Nanobody substitutions against a bacterial DUF480 domain-containing protein

The target is a bacterial DUF480 domain-containing protein, possibly a single domain of it.

Target sequence: KFAHRFCNTEFGNLQLTEQQRAIICLMLLRGPQTPGELRTRSNRLAEFNNVTEVESALNALISAEHVIKHPREPGKRESRYSHLFADPQSAI

Starting nanobody, numbered sequentially along the chain: EVKLVESGGGLVQPGGSLRLSCAASGSDADMLKMGWYRQTPGKQRDLVADIGLLGNTNYGDSVKGRFTISRDNTKNTVYLQMNSLKPEDTAVYYCYGIDSYARHYWGQGTQVTVSS

Modelled complex:
């Protein structure tokens, strides 16, 4: 995963909250994730009081076209979400 | 499979304009996000502009105000209008796209050279 430059650089023109940036950074590092996984993994990057706050941040990111929600897999409680940022090091 | 095909690059004088096009073709060529990165020798690719299906745009700081990205969703095609070109804009410009499964695609690149 090639998230290093995005996660370590402030992108003022994207105007992301700390919660939104944490979500994108986690997805860049680890790939698609559920809201529960994002909450659990984010505790040093941003504060989420509950999964509902993660879902609110995800909805804002979806509206800005930075994230997509995948269809829920059979037998799973939560959908996975993926980022929509190009990864310059995967260009071939 | 999906292919991204760029066109419109070339040589132009400073202050001039170019328009780049990039079409996504192939089965399942519906792109949620399309855009452009550029690369000069010895450097990593930098964002020029991207645009989502709903029309949200992002621009790199060095091109904001001079370049305009647009898309035609019925043709799965993105356009980059480049005005007020400077020698610093000289680079290989790569189209990229992200489909509805969050898969990422890159074009082969088109050279833009701004020189007198």
């Amino acid at each position: 995963k090639f998230a290093h430059r995005f996660c370590n650089t402030e992108f003022g023109n994207l105007q992301l909250t700390e919660q939104q940036r944490a979500i994108i950074c986690l997805m860049l590092l680890r790939g698609p994730q559920t809201p529960g996984e994002l909450r659990t993994r984010s505790n040093r990057l941003a504060e989420f009081n509950n999964v509902t706050e993660v879902e609110s941040a995800l909805n804002a990111l979806i509206s800005a076209e930075h994230v997509i929600k995948h269809p829920r897999e059979p037998g799973k409680r939560e959908s996975r979400y993926s980022h929509l940022f190009a990864d310059p090091q995967s260009a071939i | 499979e999906v292919k991204l095909v760029e066109s419109g690059g070339g040589l132009v004088q400073p202050g001039g304009s170019l328009r780049l096009s990039c079409a996504a073709s192939g089965s399942d060529a519906d792109m949620l996000k399309m855009g452009w990165y550029r690369q000069t020798p010895g450097k990593q690719r930098d964002l020029v502009a991207d645009i989502g299906l709903l029309g949200n745009t992002n621009y790199g700081d060095s091109v904001k105000g001079r370049f305009t990205i647009s898309r035609d969703n019925t043709k799965n095609t993105v356009y980059l209008q480049m005005n007020s070109l400077k020698p610093e804009d000289t680079a290989v410009y790569y189209c990229y796209g992200i489909d509805s499964y969050a898969r990422h695609y890159w074009g082969q690149g088109t050279q833009v050279t701004v020189s007198s």

Every structure and effect described here comes from computational prediction, not from measurement.

What happens when the nanobody receives p.Gly52Tyr and p.His104Ile? The candidate underperforms in silico, and the starting sequence remains the working design. Gly52 in CDR2 lies at the edge of target Glu65, while His104 in CDR3 rests on target Ala86. The candidate has no reliable pose. A tyrosine ring may crowd the space beside Glu65, but the two substitutions cannot be judged separately.

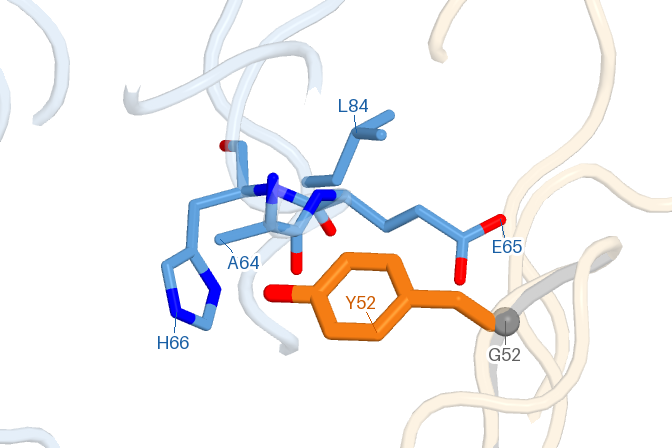
p.Gly52Tyr is overlaid on the earlier pose near target Glu65 and Leu84, with the old side chain gray, the new one orange and target residues blue. In every panel, a dashed line is a polar contact in that particular model; the description keeps to bonds found in a majority of the models.

How does the combination of p.Leu32Met, p.Leu54Asn and p.Asn56Asp fare? The predicted effect is neutral, so none is kept. In CDR1, residue 32 trades target Ile68 for Leu84. In CDR2, Asn54 adds a hydrogen bond to target Glu65, but Asp56 loses the bonds that asparagine makes to Glu65 and the Ser63 backbone, plausibly because two carboxylates repel. Binder Ala102 gains contact with target Ile68, while binder Asp46 loses its salt bridge to target Arg5. Gains and losses may cancel.

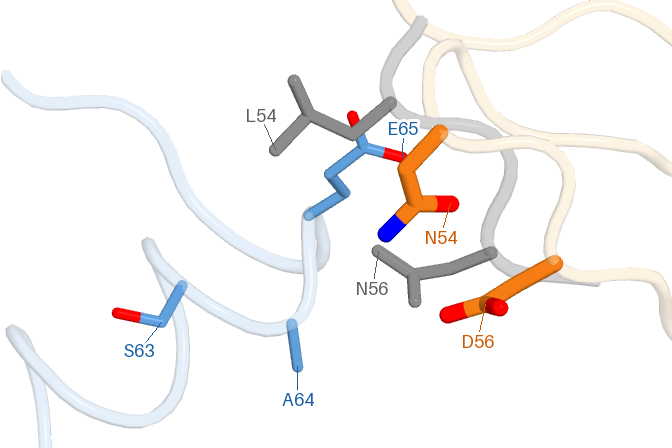
p.Leu54Asn and p.Asn56Asp are shown with target Ser63, Ala64 and Glu65.

What do p.Leu54Thr and p.His104Glu do together? Their predicted effect is negative, and both are dropped. Leu54 lies against target Glu65 and His104 against target Ala86, but the candidate cannot be placed with confidence. Threonine offers less packing surface, and glutamate brings charge to a nonpolar contact, so either could be responsible.

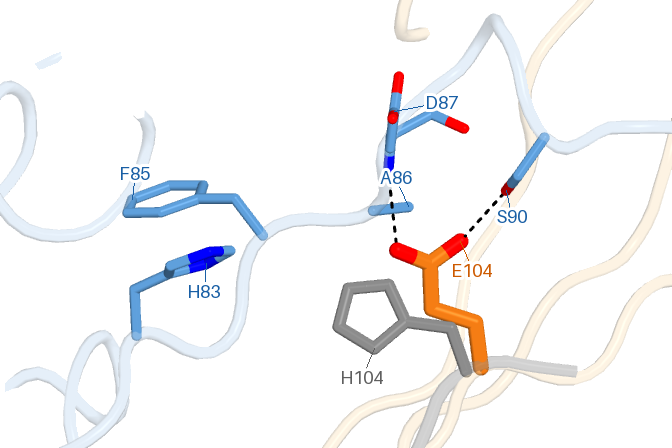
p.His104Glu is shown near target Phe85, Ala86 and Asp87.

What follows from p.Leu54Lys with p.Asp99Asn? This candidate outperforms in silico and becomes the working design. Lys54 retains leucine's packing and backbone hydrogen bond with target Glu65, and CDR3 residue 99 has no stable target contact in either form. The contacts therefore leave the gain unexplained, though a more positive binder may suit the acidic Glu65.

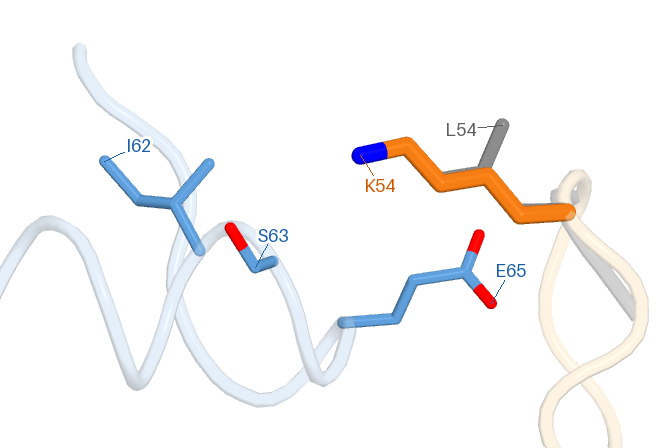
p.Leu54Lys is shown with target Ile62, Ser63 and Glu65.

How does the working design respond to p.Gly55Tyr, p.Ser100Trp and p.Tyr101Asp? It underperforms in silico with them, so they are set aside. Beforehand, Gly55 in CDR2 only grazes target Glu65, and CDR3 residues 100 and 101 graze target Ile68 and His70, respectively. Afterward, the pose is uncertain. Glycine permits backbone shapes that tyrosine disfavors, which could matter in this loop.

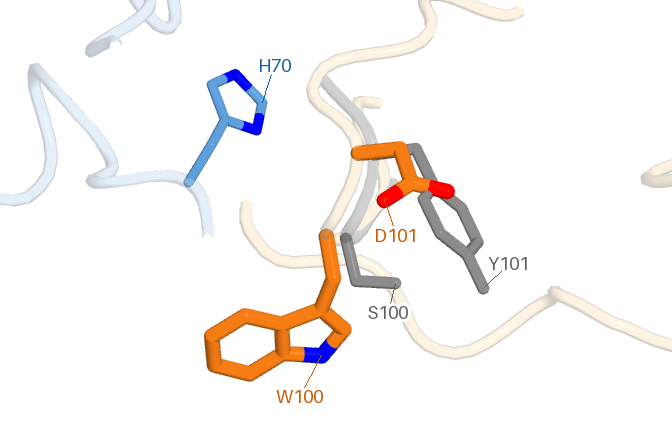
p.Ser100Trp and p.Tyr101Asp are shown with target His70.

What is the effect of p.Gly55Ala with p.Ile98Glu? The predicted effect is strongly negative, and neither is retained. Besides replacing the glycine beside target Glu65, the pair removes a CDR3 isoleucine that nestles against target Leu84 and Phe85. No dependable pose emerges. Burying a carboxylate on that hydrophobic patch is probably costly, although the alanine may contribute.

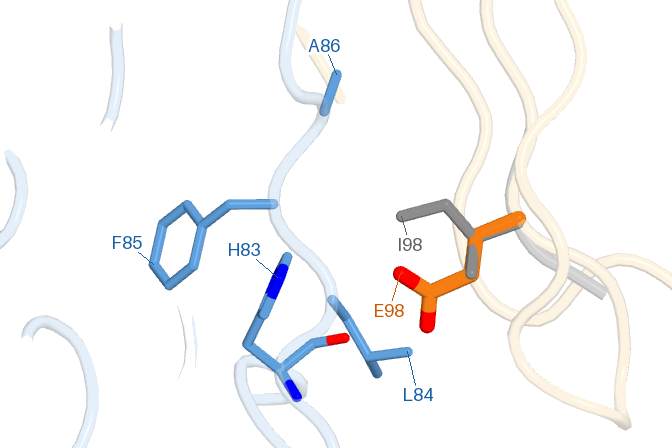
p.Ile98Glu is overlaid on the earlier pose beside target Leu84, Phe85 and Ala86.

What comes of p.Lys33Tyr, p.Asn56Lys and p.Asn58Tyr? The candidate underperforms by a wide margin in silico and is discarded. In the working design, CDR1 Lys33 hydrogen bonds to the backbone of target Glu65, Asn56 bonds to target Ser63 and Glu65, and CDR2 Asn58 brushes target Leu14 and His66. The candidate lacks a convincing pose, perhaps because two polar anchors are replaced at once.

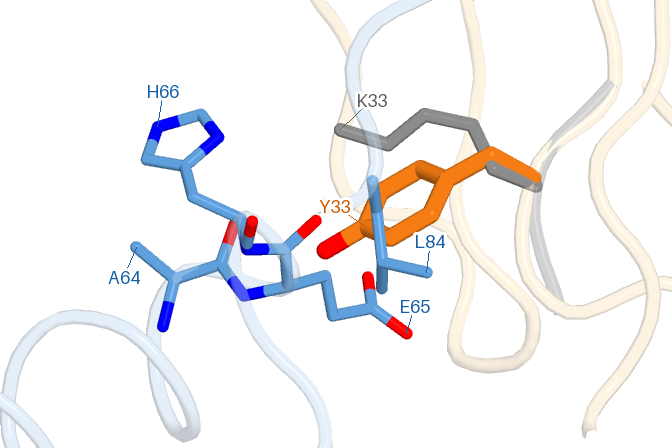
p.Lys33Tyr is overlaid on the earlier pose near target Glu65, His66 and Leu84.

Where do p.Leu32Ala and p.Leu53Glu lead? The candidate is level with the working design in silico and is not adopted. Ala32 still touches target Ile68 and also reaches Leu84. CDR2 residue 53 bonds to target Glu65 through its backbone, which glutamate can do as well as leucine. Binder Lys54 gains a bond to the backbone of target Ile62 and binder Tyr101 meets target Pro71, but binder Ile98 loses target Phe85.

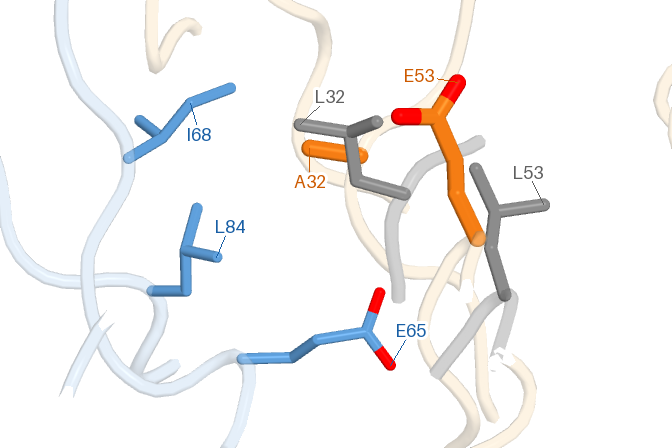
p.Leu32Ala and p.Leu53Glu are shown with target Glu65, Ile68 and Leu84.

And if p.Leu32Ala and p.Leu53Glu are joined by p.Tyr101Asp? The predicted effect is positive, and all three enter the working design. Ala32 now rests on target Leu84 instead of Ile68, and Glu53 keeps the backbone bond. Comparison with the preceding candidate points to Asp101 as the difference in this background. It only skims target Ile68 and His70, so its contacts do not reveal why.

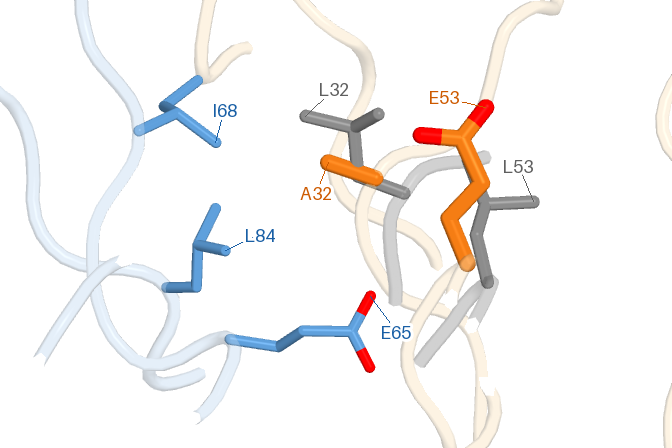
p.Leu32Ala and p.Leu53Glu appear beside target Glu65, Ile68 and Leu84.

What results from p.Asn58Val with p.Ser100Trp? There is essentially no predicted effect, and the working design stands. Both turn glancing contacts into hydrophobic packing, Val58 on target Leu14 and Trp100 on target Ile68. Binder Lys33 and His104 also settle against target Glu65 and Ala86, respectively. Added contacts evidently do not guarantee a better prediction.

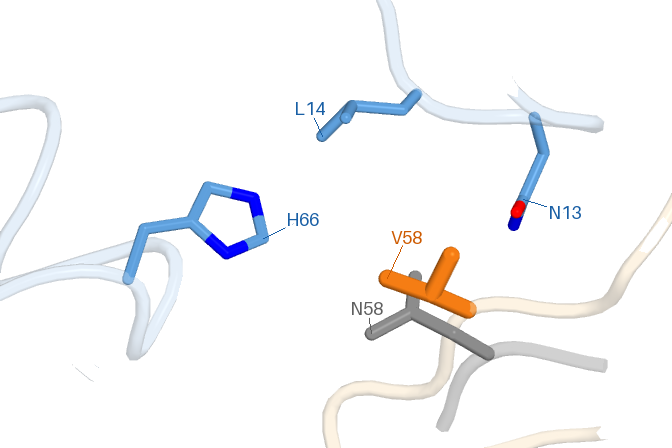
p.Asn58Val is shown with target Asn13, Leu14 and His66.

How does p.Ser100Trp fare alongside p.His104Ile? The pair outperforms the working design in silico and is carried forward. Trp100 again covers target Ile68, which serine hardly reaches. Ile104, like the histidine, only skirts target Phe85 and Ala86, but also nears Asp87 and Ser90. Binder Tyr37 exchanges packing on target Ala86 for a hydrogen bond to its backbone, binder Ile98 gains Ala86, and binder Arg45 meets target Pro88. The pair may seat this face more snugly.

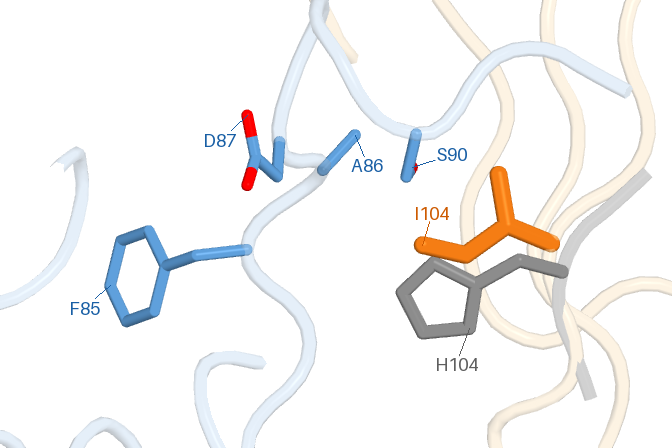
p.His104Ile is shown with target Phe85, Ala86, Asp87 and Ser90.

What happens with p.Gly52Asn and p.Asp101Leu? A large negative effect is predicted, and both are rejected. The original residues make only marginal contacts, Gly52 with target Glu65 and Asp101 with target Ile68 and His70, yet no trustworthy pose remains. Crowding at position 52 would fit the earlier tyrosine result, but losing the aspartate could also matter.

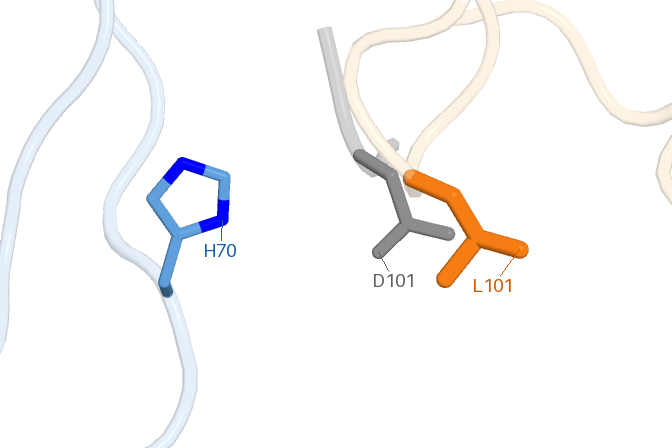
p.Asp101Leu is overlaid on the earlier pose near target His70.

What about p.Gly52Ala with p.Tyr96Trp? In silico, the candidate matches the working design, which stays unchanged. The small Ala52 fits against target Glu65, and CDR3 Trp96 lies on target Ala86 as tyrosine does. Binder Tyr37 and Ile104 gain packing on Ala86. However, binder Gly55 and Asn56 lose backbone-mediated bonds around target Glu65 and Ser63, and binder Glu53 approaches the like-charged Glu65, possibly offsetting the gains.

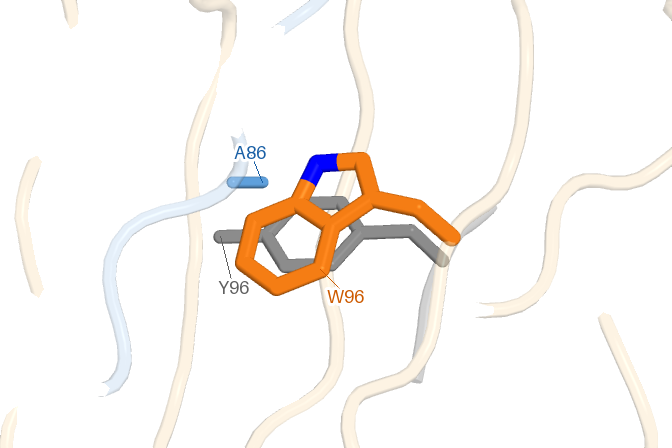
p.Tyr96Trp is shown with target Ala86.

How do p.Ala32Ser, p.Tyr59Leu and p.Tyr96Ile affect the design? It underperforms severely in silico, so none is kept. Ala32 packs against target Leu84 and Tyr96 against target Ala86, while CDR2 Tyr59 has no persistent contact. The new pose is unresolved. A polar serine beside leucine, or the loss of either aromatic ring, could be the cause.

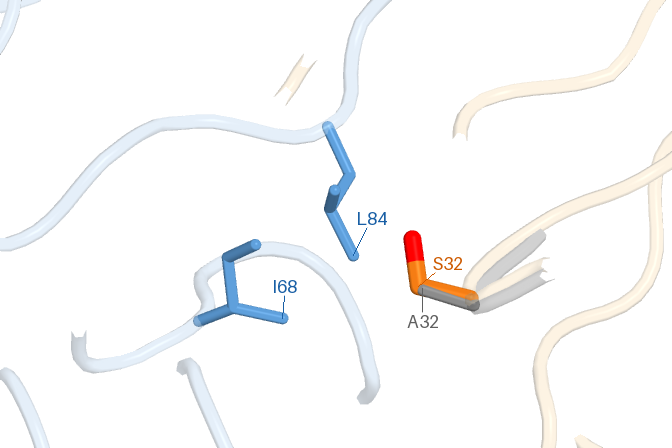
p.Ala32Ser is overlaid on the earlier pose beside target Ile68 and Leu84.

What do p.Asn56His and p.Asp101Ser bring? Their predicted effect is negligible, and they are not adopted. His56 preserves packing on target Ala64 and Glu65 and the hydrogen bonds to Glu65, though not the bond to Ser63. Histidine can donate a hydrogen bond much as asparagine does, which may explain the tolerance. Ser101 stays at the fringe of target Ile68 and His70, and binder Tyr37 regains packing on target Ala86.

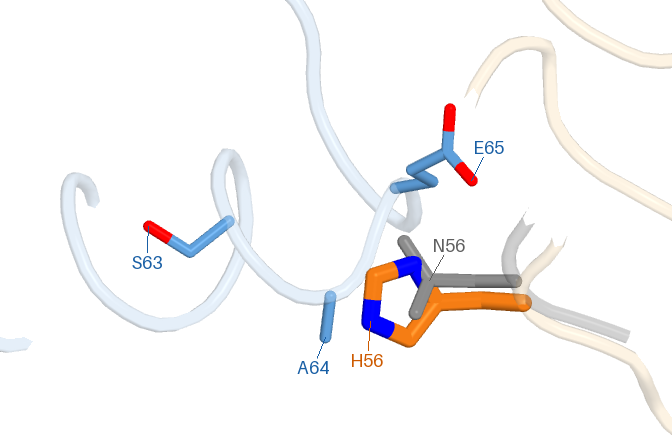
p.Asn56His is shown with target Ser63, Ala64 and Glu65.

What is the outcome of p.Asp30Ser with p.Asn58Val? The candidate outperforms in silico and takes over as the working design. CDR1 residue 30 has no lasting target contact either way, whereas Val58 presses on target Leu14, which asparagine only brushes. In the binder framework, Asp46 forms a salt bridge with target Arg5, Leu47 meets target Phe11, and Tyr37 packs on target Ala86. Since Val58 belonged to a neutral pair earlier, the gain may depend on Ser30 or the changed background.

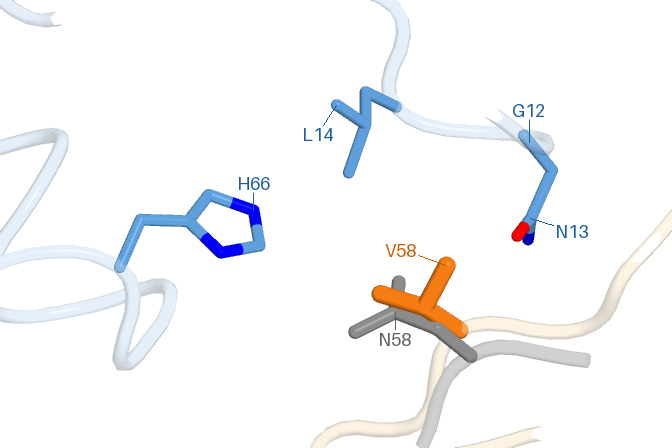
p.Asn58Val appears with target Gly12, Asn13, Leu14 and His66.

How do p.Ile98Met and p.Trp100Leu perform? The predicted effect is sharply negative, and the working design is retained. Met98 still touches target Leu84, Phe85 and Ala86, and Leu100 still touches target Ile68. Elsewhere, binder Asp61 gains a bond to target Asn13, but binder Tyr59 loses one, and the Asp46 salt bridge and Tyr37 packing on target Ala86 disappear. Flexible methionine and smaller leucine may support the interface less well despite meeting the same partners.

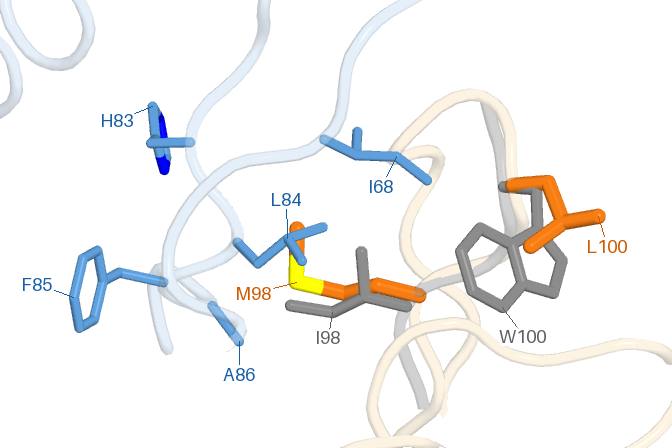
p.Ile98Met and p.Trp100Leu are shown with target Ile68, Leu84, Phe85 and Ala86.

What follows from p.Thr57Asp, p.Tyr59His and p.Tyr96Thr? The candidate underperforms in silico and is not taken up. In CDR2, Asp57 gives up threonine's faint contact with target Asn13, while His59 keeps the backbone bond to Asn13 and adds one between the two backbones. Thr96 still touches target Ala86. The contacts explain little, although this is another decline that accompanies losing the ring at position 96.

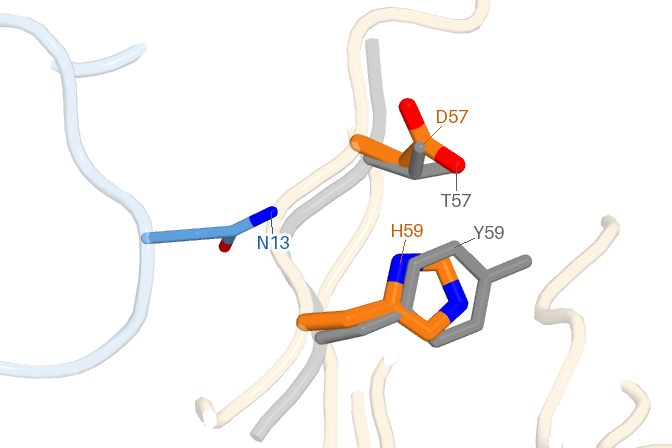
p.Tyr59His and p.Thr57Asp are shown with target Asn13.

The best design overall carries p.Asp30Ser, p.Leu32Ala, p.Leu53Glu, p.Leu54Lys, p.Asn58Val, p.Asp99Asn, p.Ser100Trp, p.Tyr101Asp and p.His104Ile. It far outperforms the starting nanobody in silico, and its interface is predicted with confidence.

Final sequence: EVKLVESGGGLVQPGGSLRLSCAASGSDASMAKMGWYRQTPGKQRDLVADIGEKGNTVYGDSVKGRFTISRDNTKNTVYLQMNSLKPEDTAVYYCYGINWDARIYWGQGTQVTVSS

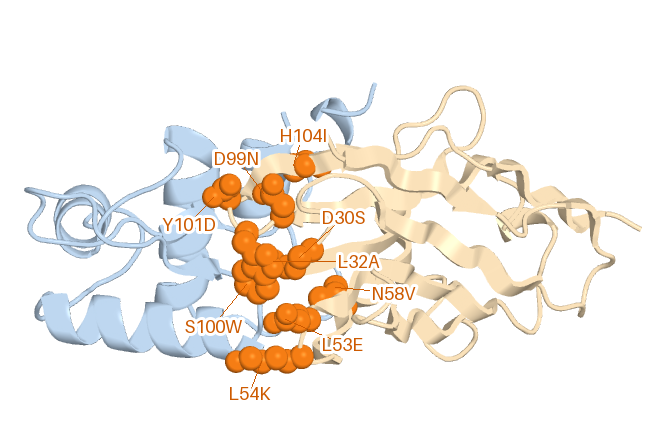
The final complex has the target in pale blue, the binder in pale orange and side chains that differ from the start as orange spheres.

What does this target want from a binder? Around target Glu65, the predictions favor hydrogen bonds from the backbone of binder residues 53 to 56, lysines at 33 and 54, and a neutral donor such as asparagine at 56. Along target Leu84 to Pro88, they favor nonpolar packing from Ala32, Ile98, an aromatic residue at 96, and framework Tyr37 and Trp106. Binder Trp100 covers target Ile68, with a small polar residue at 101 and isoleucine at 104 nearby. Binder Val58 and Leu47 meet target Leu14 and Phe11, and binder Asp46 pairs with target Arg5.

The predictions disfavor anything larger than alanine at binder position 52, replacing Gly55, glutamate at 98 or 104, losing the ring at 96, and exchanging Ile98 and Trp100 together for methionine and leucine. Each of these warnings is an inference from substitutions made in combination.